Client: The target is a DUF4864 domain-containing protein from Rhodobacterales: MRMMVTFGLVAALAVATLGTPAKAQKEPITGVIGAQIEAFQANDMGTAFGFASPNIRALFGTPERFATMVEQGYPMVWRPADVRYLELREVAGNLWQRVMVTDADGDIHMLDYQMIETEAGWKINAVQLIKAPGANV

The starting binder is a nanobody, numbered sequentially like the target: EVQLVESGGGLVQPGGSLRLSCVGSGRTSSILFRGWYRQAPGQEPEFLARILFENFKEYADSVKGRFTISRDLAKSTVYLQMDYLKPEDTAVYYCNAILLGTFEEAWGQGTQVTVSS

In silico complex, binder last:
């Protein structure tokens, strides 16, 4: 009676967690990335900082320091001319959204956004710029 | 996997200068921040400085104005220039890295700095 119910619940939970499709998570994830970019364009650094993960918020401390980092280190997402969302992938238990950005000069950049789900929704935990071999900066 | 190796420590007189180097190897593209800490015997480790970009640096108040962090990406190397050294700067100096995505820390083996007449 109780042992059979316990086994069924454990097995069902394990199967359910493995079956969640990445496609169902993509719209909330790209929504967060897009909303952060819109916040940068609107000079709303408090909102932009709110989309950063707890680790990123702790690391930078204030919206102003975070915004300075983004403007100086990732200018292509500070004021993009166009944003295109490519594949969402799971790598070692982490979700990575590939994003193609066209900057204001028309140059194309490829970025990978690591996304984590928190009690407050999806958050941006890392952004990796994909650069050509030998690039320095 | 990131490996960090410090060098440049040694014995220096009060008021002197040293430049520490930290060479990274392995998956160095996974590094978000690089930094320096020190630990004197019987003390907790003390944060000194960290760098993300040349225009994005932080310093502990105890060393601000005397220590300068910099980097050379082509050599995967971070430097700590230490000027106006005092006996209280005597410690083992460690470099570290905070890794992208995981926020795990990688640490070097340490290099001894001794400020004494």
């Amino acid at each position: 009676m109780r042992m059979m119910v316990t086994f069924g619940l454990v097995a069902a939970l394990a199967v359910a967690t493995l079956g969640t499709p990445a496609k169902a998570q993509k719209e909330p994830i790209t929504g967060v990335i897009g909303a952060q970019i819109e916040a940068f364009q609107a000079n709303d650094m408090g909102t932009a900082f709110g989309f950063a993960s707890p680790n990123i918020r702790a690391l930078f401390g204030t919206p102003e320091r975070f915004a300075t980092m983004v403007e100086q280190g990732y200018p292509m997402v500070w004021r993009p001319a166009d944003v295109r969302y490519l594949e969402l992938r799971e790598v070692a238990g982490n979700l990575w959204q590939r994003v193609m950005v066209t900057d204001a000069d028309g140059d194309i950049h490829m970025l990978d956004y690591q996304m984590i789900e928190t009690e407050a929704g999806w958050k941006i935990n890392a952004v990796q710029l994909i650069k050509a071999p030998g690039a320095n900066v | 996997e990131v490996q960090l190796v410090e060098s440049g420590g040694g014995l220096v007189q009060p008021g002197g200068s040293l430049r520490l180097s930290c060479v990274g190897s392995g998956r160095t593209s996974s590094i978000l921040f690089r930094g320096w800490y020190r630990q004197a015997p019987g003390q907790e480790p003390e944060f000194l400085a960290r760098i993300l970009f040349e225009n994005f640096k932080e310093y502990a108040d105890s060393v601000k104005g005397r220590f300068t962090i910099s980097r050379d990406l082509a050599k995967s190397t971070v430097y700590l220039q230490m000027d106006y050294l005092k006996p209280e700067d005597t410690a083992v100096y460690y470099c570290n890295a905070i890794l992208l995505g995981t926020f795990e820390e990688a640490w070097g083996q340490g290099t001894q700095v001794t400020v004494s007449s």

Where do they meet?

Consultant: The target offers helical residues N55, I56, L59, F60, R65, T68, M69, Q72 and G73, loop residue Y74, and strand residues Q114 and N125 through Q128. The binder's CDR1 rests F33 on L59 and F60. In CDR2, L52, F53 and F56 cover the area around M69 and G73, while E58 pairs with target R65. In CDR3, L100 and G101 meet the strand, and F103 lies against target N55 and I56.

All structures and outcomes here come from computation, not from experiment. Each mutant is compared with the template, the leading design at that point.

Client: What does L32F do in CDR1?

Consultant: It is predicted to be highly advantageous and becomes the template. The leucine only grazes target L59, whereas phenylalanine reaches I56, L59 and F60. The larger ring probably buries hydrophobic surface that leucine leaves uncovered.

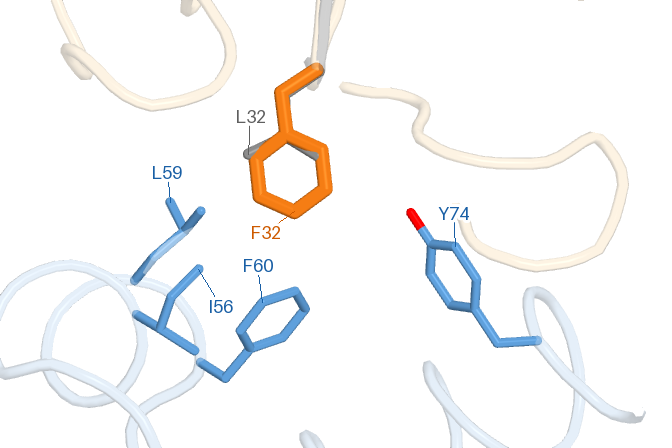
L32F is shown with the old side chain in gray, the new one in orange, and target I56, L59, F60 and Y74 in blue. Throughout, dashed lines are the polar contacts of just the one model drawn; the discussion ignores those that don't recur across predictions.

Client: And F103G in CDR3?

Consultant: That is expected to reduce affinity sharply, so F103 stays. Its ring lies against target N55 and I56, and with glycine the complex can no longer be placed reliably. Losing the side chain and loosening the backbone could both contribute.

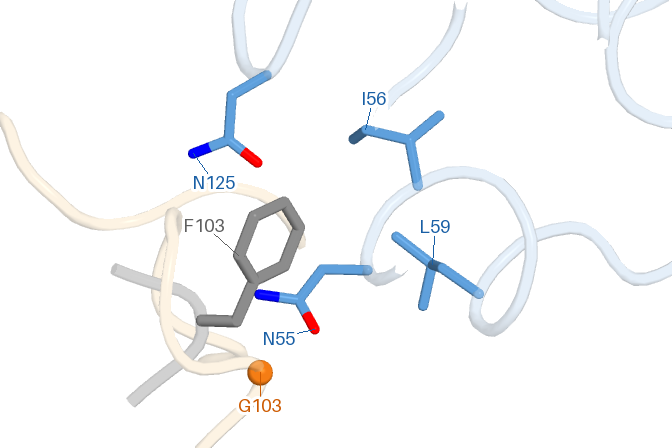
F103G is shown with target N55, I56, L59 and N125.

Client: How about S30P in CDR1?

Consultant: It is predicted to be tolerated, with no real gain, and is not kept. Serine has no consistent partner, while proline meets target Q128. Meanwhile, binder L52 loses touch with target F60, so the changes may offset each other.

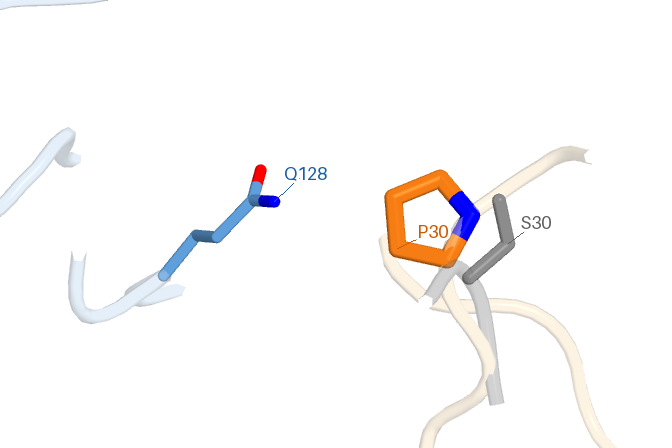
S30P is shown with target Q128.

Client: What happens with F56V in CDR2?

Consultant: Predicted binding is about the same, and the template stands. Phenylalanine contacts target F60, R65, T68 and M69, while valine holds no stable contact. The nanobody docks differently, though, so this does not show that the ring is dispensable in the original arrangement.

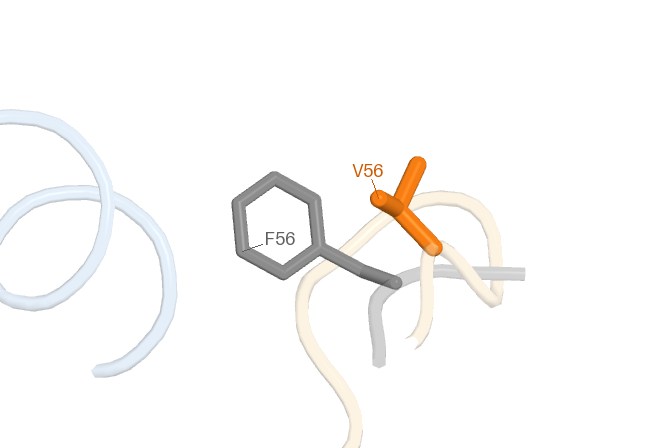
F56V is shown with the old binder overlaid on the new pose and no target residue near enough to draw.

Client: And F53L, in the same loop?

Consultant: It is expected neither to help nor to hurt, and is set aside. The ring touches target M69, G73 and Y74, but leucine keeps only G73. Binder L52 gains target Y74 and loses F60, binder F56 trades target R65 for Q72, and binder N55 hydrogen bonds to the Q72 backbone. These adjustments may make up for the missing ring.

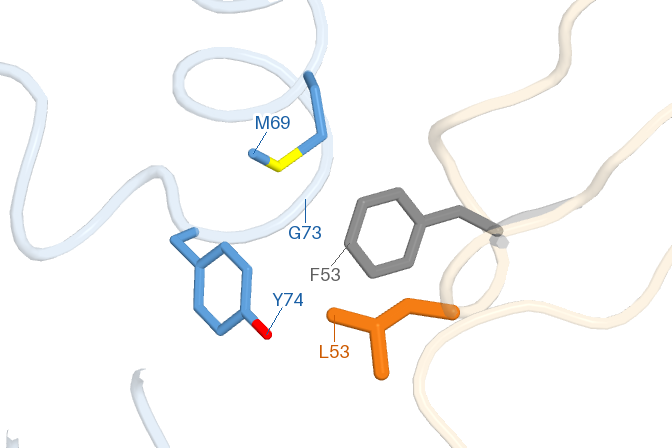
F53L is shown with target M69, G73 and Y74.

Client: What about F53N?

Consultant: This mutant is a better predicted binder, and the template becomes L32F+F53N. Asparagine replaces the ring's packing with a hydrogen bond to the backbone of target G73. Glycine leaves its backbone accessible, which plausibly suits a small polar partner better than either hydrophobic residue.

Binder L52 also gains target G73 and Y74, so the bond may not be the whole story. The predicted gain comes despite binder F32 losing target I56, binder L52 and F56 losing target F60, and binder R50 approaching the like-charged target R65.

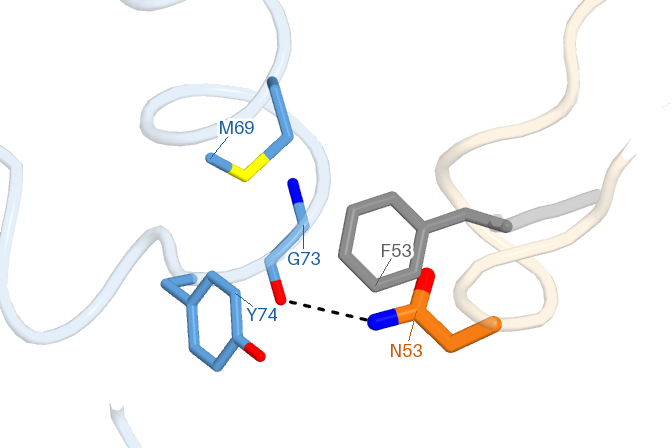
F53N is shown with target M69, G73 and Y74.

Client: How does L52I fare next door?

Consultant: It is expected to hurt, so leucine remains. Leucine spans target M69, G73 and Y74, whereas isoleucine misses G73. Binder F32 picks up target Y74, but binder F56 loses target Q72. The two side chains are the same size, which suggests that branching nearer the backbone fits this surface less well.

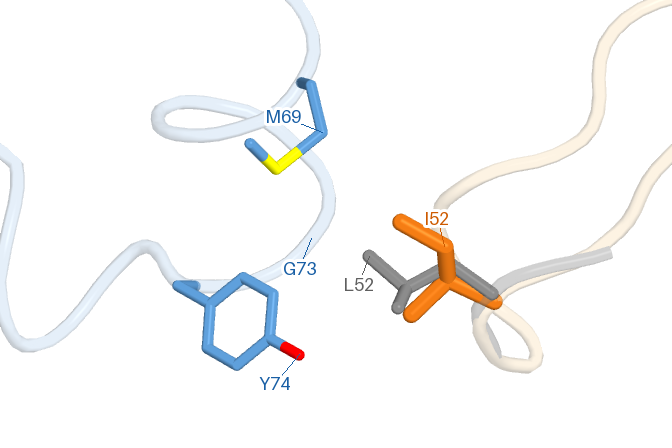
L52I is shown with target M69, G73 and Y74.

Client: What if we reverse the earlier mutation with F32L?

Consultant: The reversal is predicted to be very damaging and is dropped. Phenylalanine sits against target L59 and F60, while leucine just brushes L59 and Y74. Binder F56 regains target F60, apparently without compensating. The predictions thus favor the ring with either phenylalanine or asparagine at binder position 53.

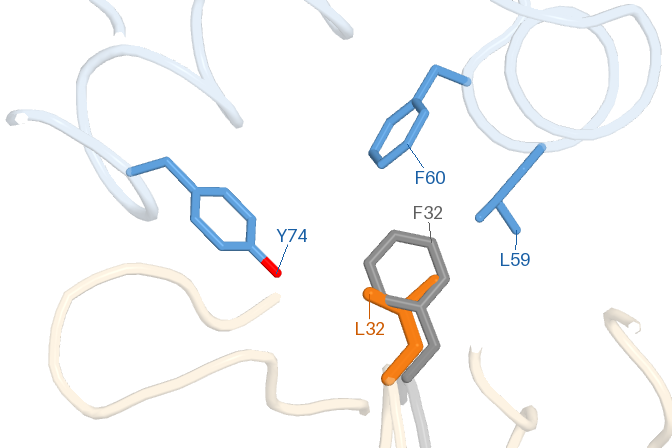
F32L is shown with target L59, F60 and Y74.

Client: And F32E?

Consultant: Expected affinity falls steeply, and F32 is retained. Glutamate gives up target L59 and F60 for a faint contact with Y74. Like leucine, it fails to cover the hydrophobic patch, and bringing a charge near that surface may add a further cost.

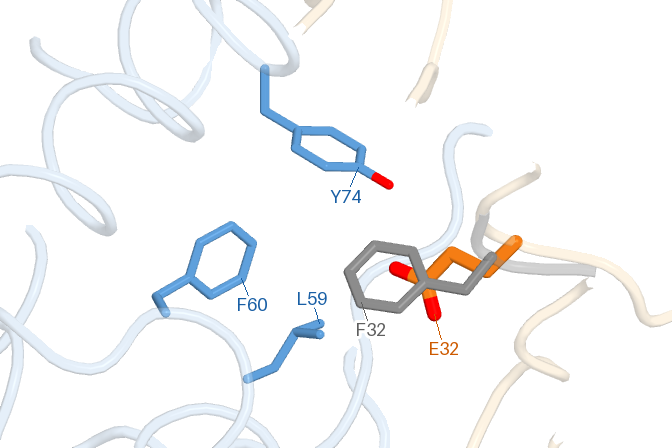
F32E is shown with target L59, F60 and Y74.

Client: What does S29T do in CDR1?

Consultant: It is predicted to be tolerated but brings no benefit, so serine stays. Both residues merely skim target Q128. At the rim of the interface, the extra methyl group probably has little to bury against.

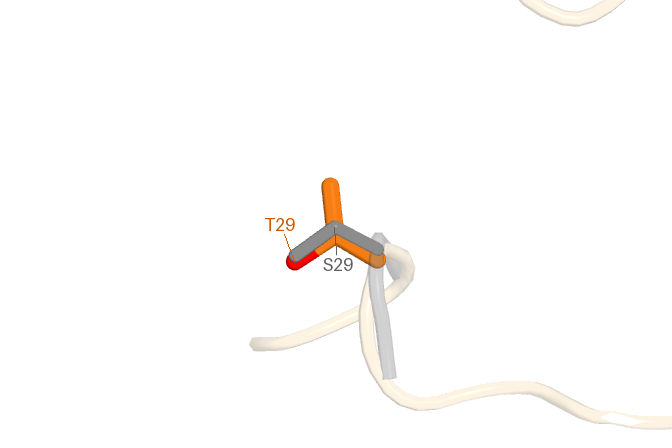
S29T is shown with no target residue near enough to draw.

Client: How about L100F in CDR3?

Consultant: That mutant is a much poorer predicted binder and is not adopted. Both side chains lie against target A126 and Q128, so the contacts do not explain the drop. One possibility is that a rigid ring fits the strand less comfortably than leucine.

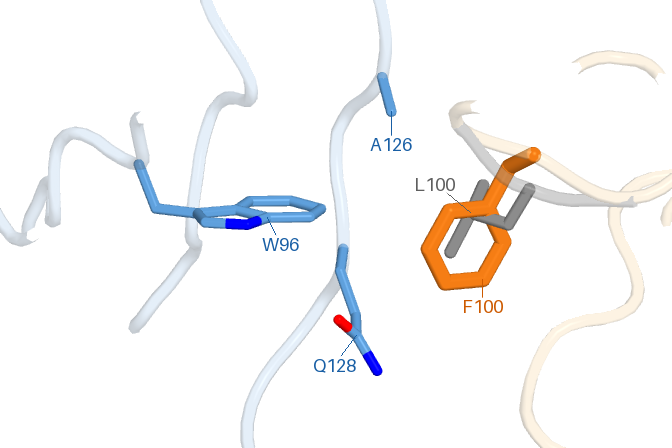
L100F is shown with target W96, A126 and Q128, with the old binder overlaid on the new pose.

Client: And E58D in CDR2?

Consultant: It is expected to hurt badly, so the template keeps glutamate. Either acid forms a salt bridge with target R65, leaving no obvious cause in the contacts. Aspartate is one methylene shorter and might make the bridge with poorer geometry.

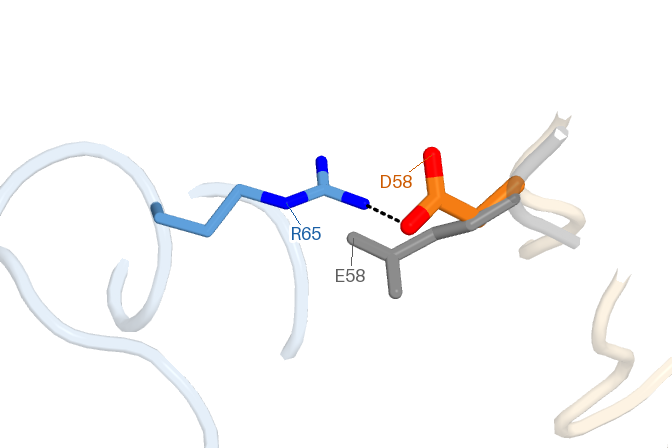
E58D is shown with target R65.

Client: What about F33Y in CDR1?

Consultant: A large loss of affinity is predicted, and F33 stays. Tyrosine still rests on target L59 and F60, although binder L52 loses target G73. The added hydroxyl may be awkward to accommodate beside hydrophobic residues, but the contacts alone hardly account for so large an effect.

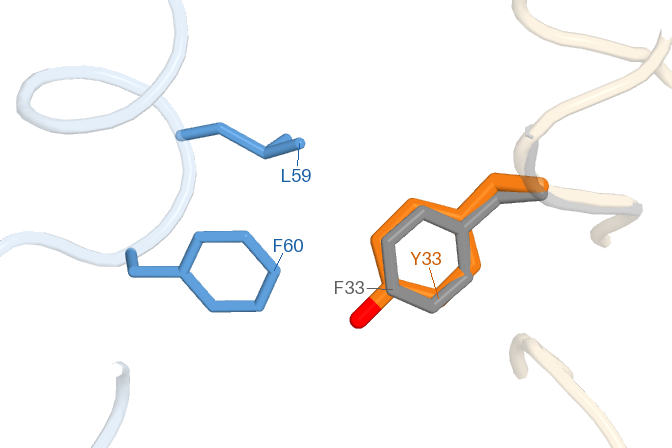
F33Y is shown with target L59 and F60, with the old binder overlaid on the new pose.

Client: How does T102Y fare in CDR3?

Consultant: It is predicted to be strongly damaging and is discarded. Threonine lightly touches target N55, and tyrosine adds only a glancing contact with N94. Binder F103 gains target N125, but binder F32 loses target F60 and binder L100 loses target A126. The bulky ring seems to unsettle other contacts while contributing little itself.

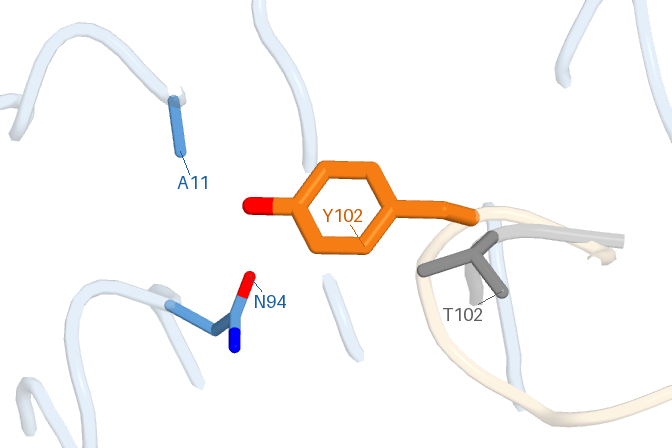
T102Y is shown with target A11 and N94, with the old binder overlaid on the new pose.

Client: And E58L?

Consultant: It is expected to reduce affinity greatly, so E58 remains. Leucine cannot form the salt bridge with target R65, and no dependable binding arrangement emerges. Taken with the aspartate mutant, this suggests that both charge and reach matter here.

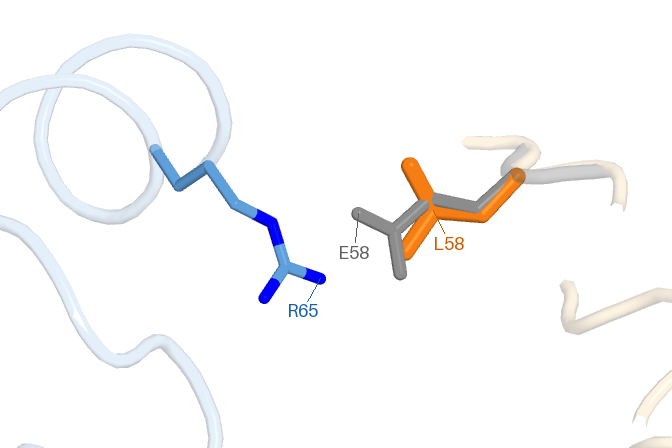
E58L is shown with target R65, with the mutant overlaid on the template's pose.

Client: What happens with L52S?

Consultant: This is a far poorer predicted binder, and leucine is kept. Serine abandons target M69, G73 and Y74 and only grazes Q72. The nanobody shifts: its F32 moves from target L59 and F60 to Q72 and G73, and its F33 exchanges target L59 for M69. Leucine's bulk and shape may therefore help hold CDR1 over the hydrophobic patch.

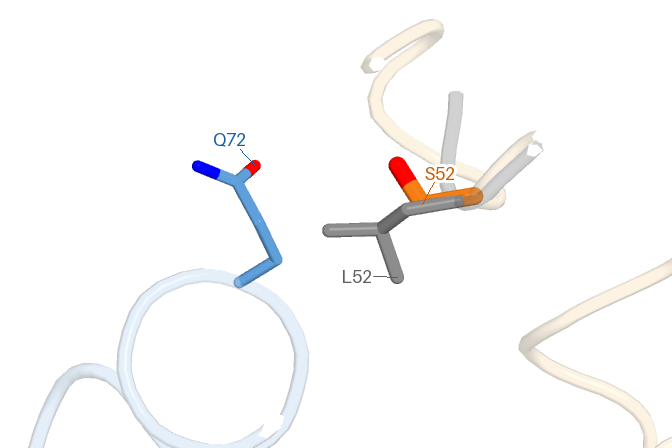
L52S is shown with target Q72, with the old binder overlaid on the new pose.

Client: What does F56V do now that the template carries F53N?

Consultant: Here it is predicted to be severely damaging, and F56 stays. Valine keeps target M69 and Q72 but loses T68. Binder N55 gains target Q72, while binder F32, L52 and F103 lose target F60, G73 and L59, respectively. Earlier, this mutation was neutral in a different pose with F53 present. The ring at 56 may matter more once its aromatic neighbor is gone, so tolerance on one template need not carry over to another.

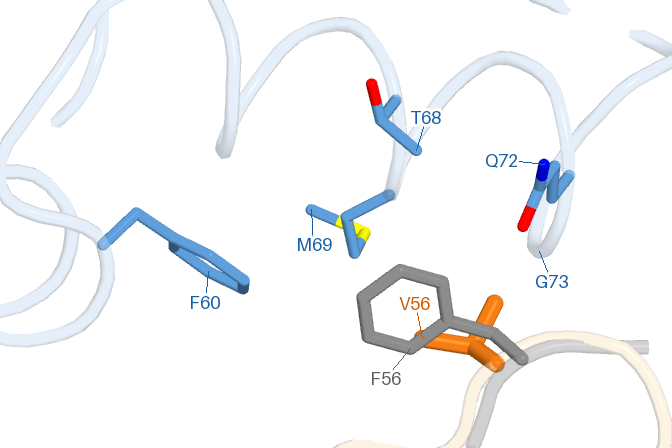
F56V is shown with target F60, T68, M69, Q72 and G73.

Client: Which design comes out best overall?

Consultant: L32F+F53N is a much better predicted binder than the start, though confidence in its modelled interface is only moderate. Its sequence is: EVQLVESGGGLVQPGGSLRLSCVGSGRTSSIFFRGWYRQAPGQEPEFLARILNENFKEYADSVKGRFTISRDLAKSTVYLQMDYLKPEDTAVYYCNAILLGTFEEAWGQGTQVTVSS

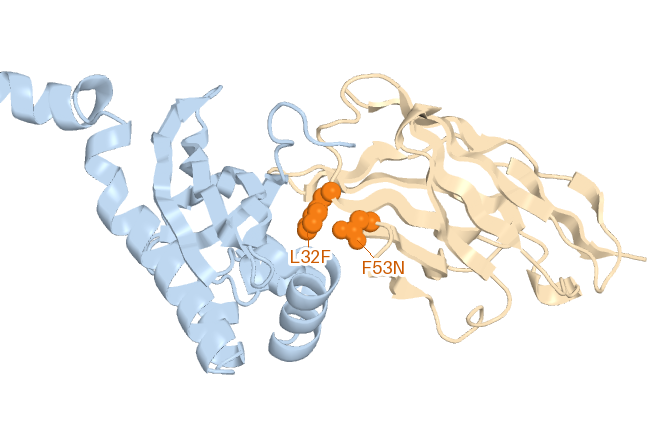
The whole final complex is shown with the target in pale blue, the binder in pale orange, and the side chains changed by L32F+F53N as orange spheres.

Client: So what does this target want from a binder?

Consultant: The predictions favor phenylalanines at binder positions 32 and 33 over target L59 and F60, and another at 103 against target N55, I56 and L59. In CDR2, they favor L52 across target M69, G73 and Y74, a small hydrogen-bonding asparagine at 53 for the G73 backbone, and, alongside that asparagine, F56 against target T68, M69 and Q72. Glutamate at 58 is the preferred partner for target R65. On the strand, binder L100 suits target A126 and Q128, while binder G101 makes a backbone hydrogen bond to target N125, though no mutant probes it.

The mutations at binder positions 29 and 30 make little predicted difference. The predictions argue against shrinking the hydrophobic anchors, putting an acid at 32, or adding aromatic bulk at 100 or 102. They also caution against assuming that similar residues are interchangeable, since L52I, E58D and F33Y are all expected to hurt.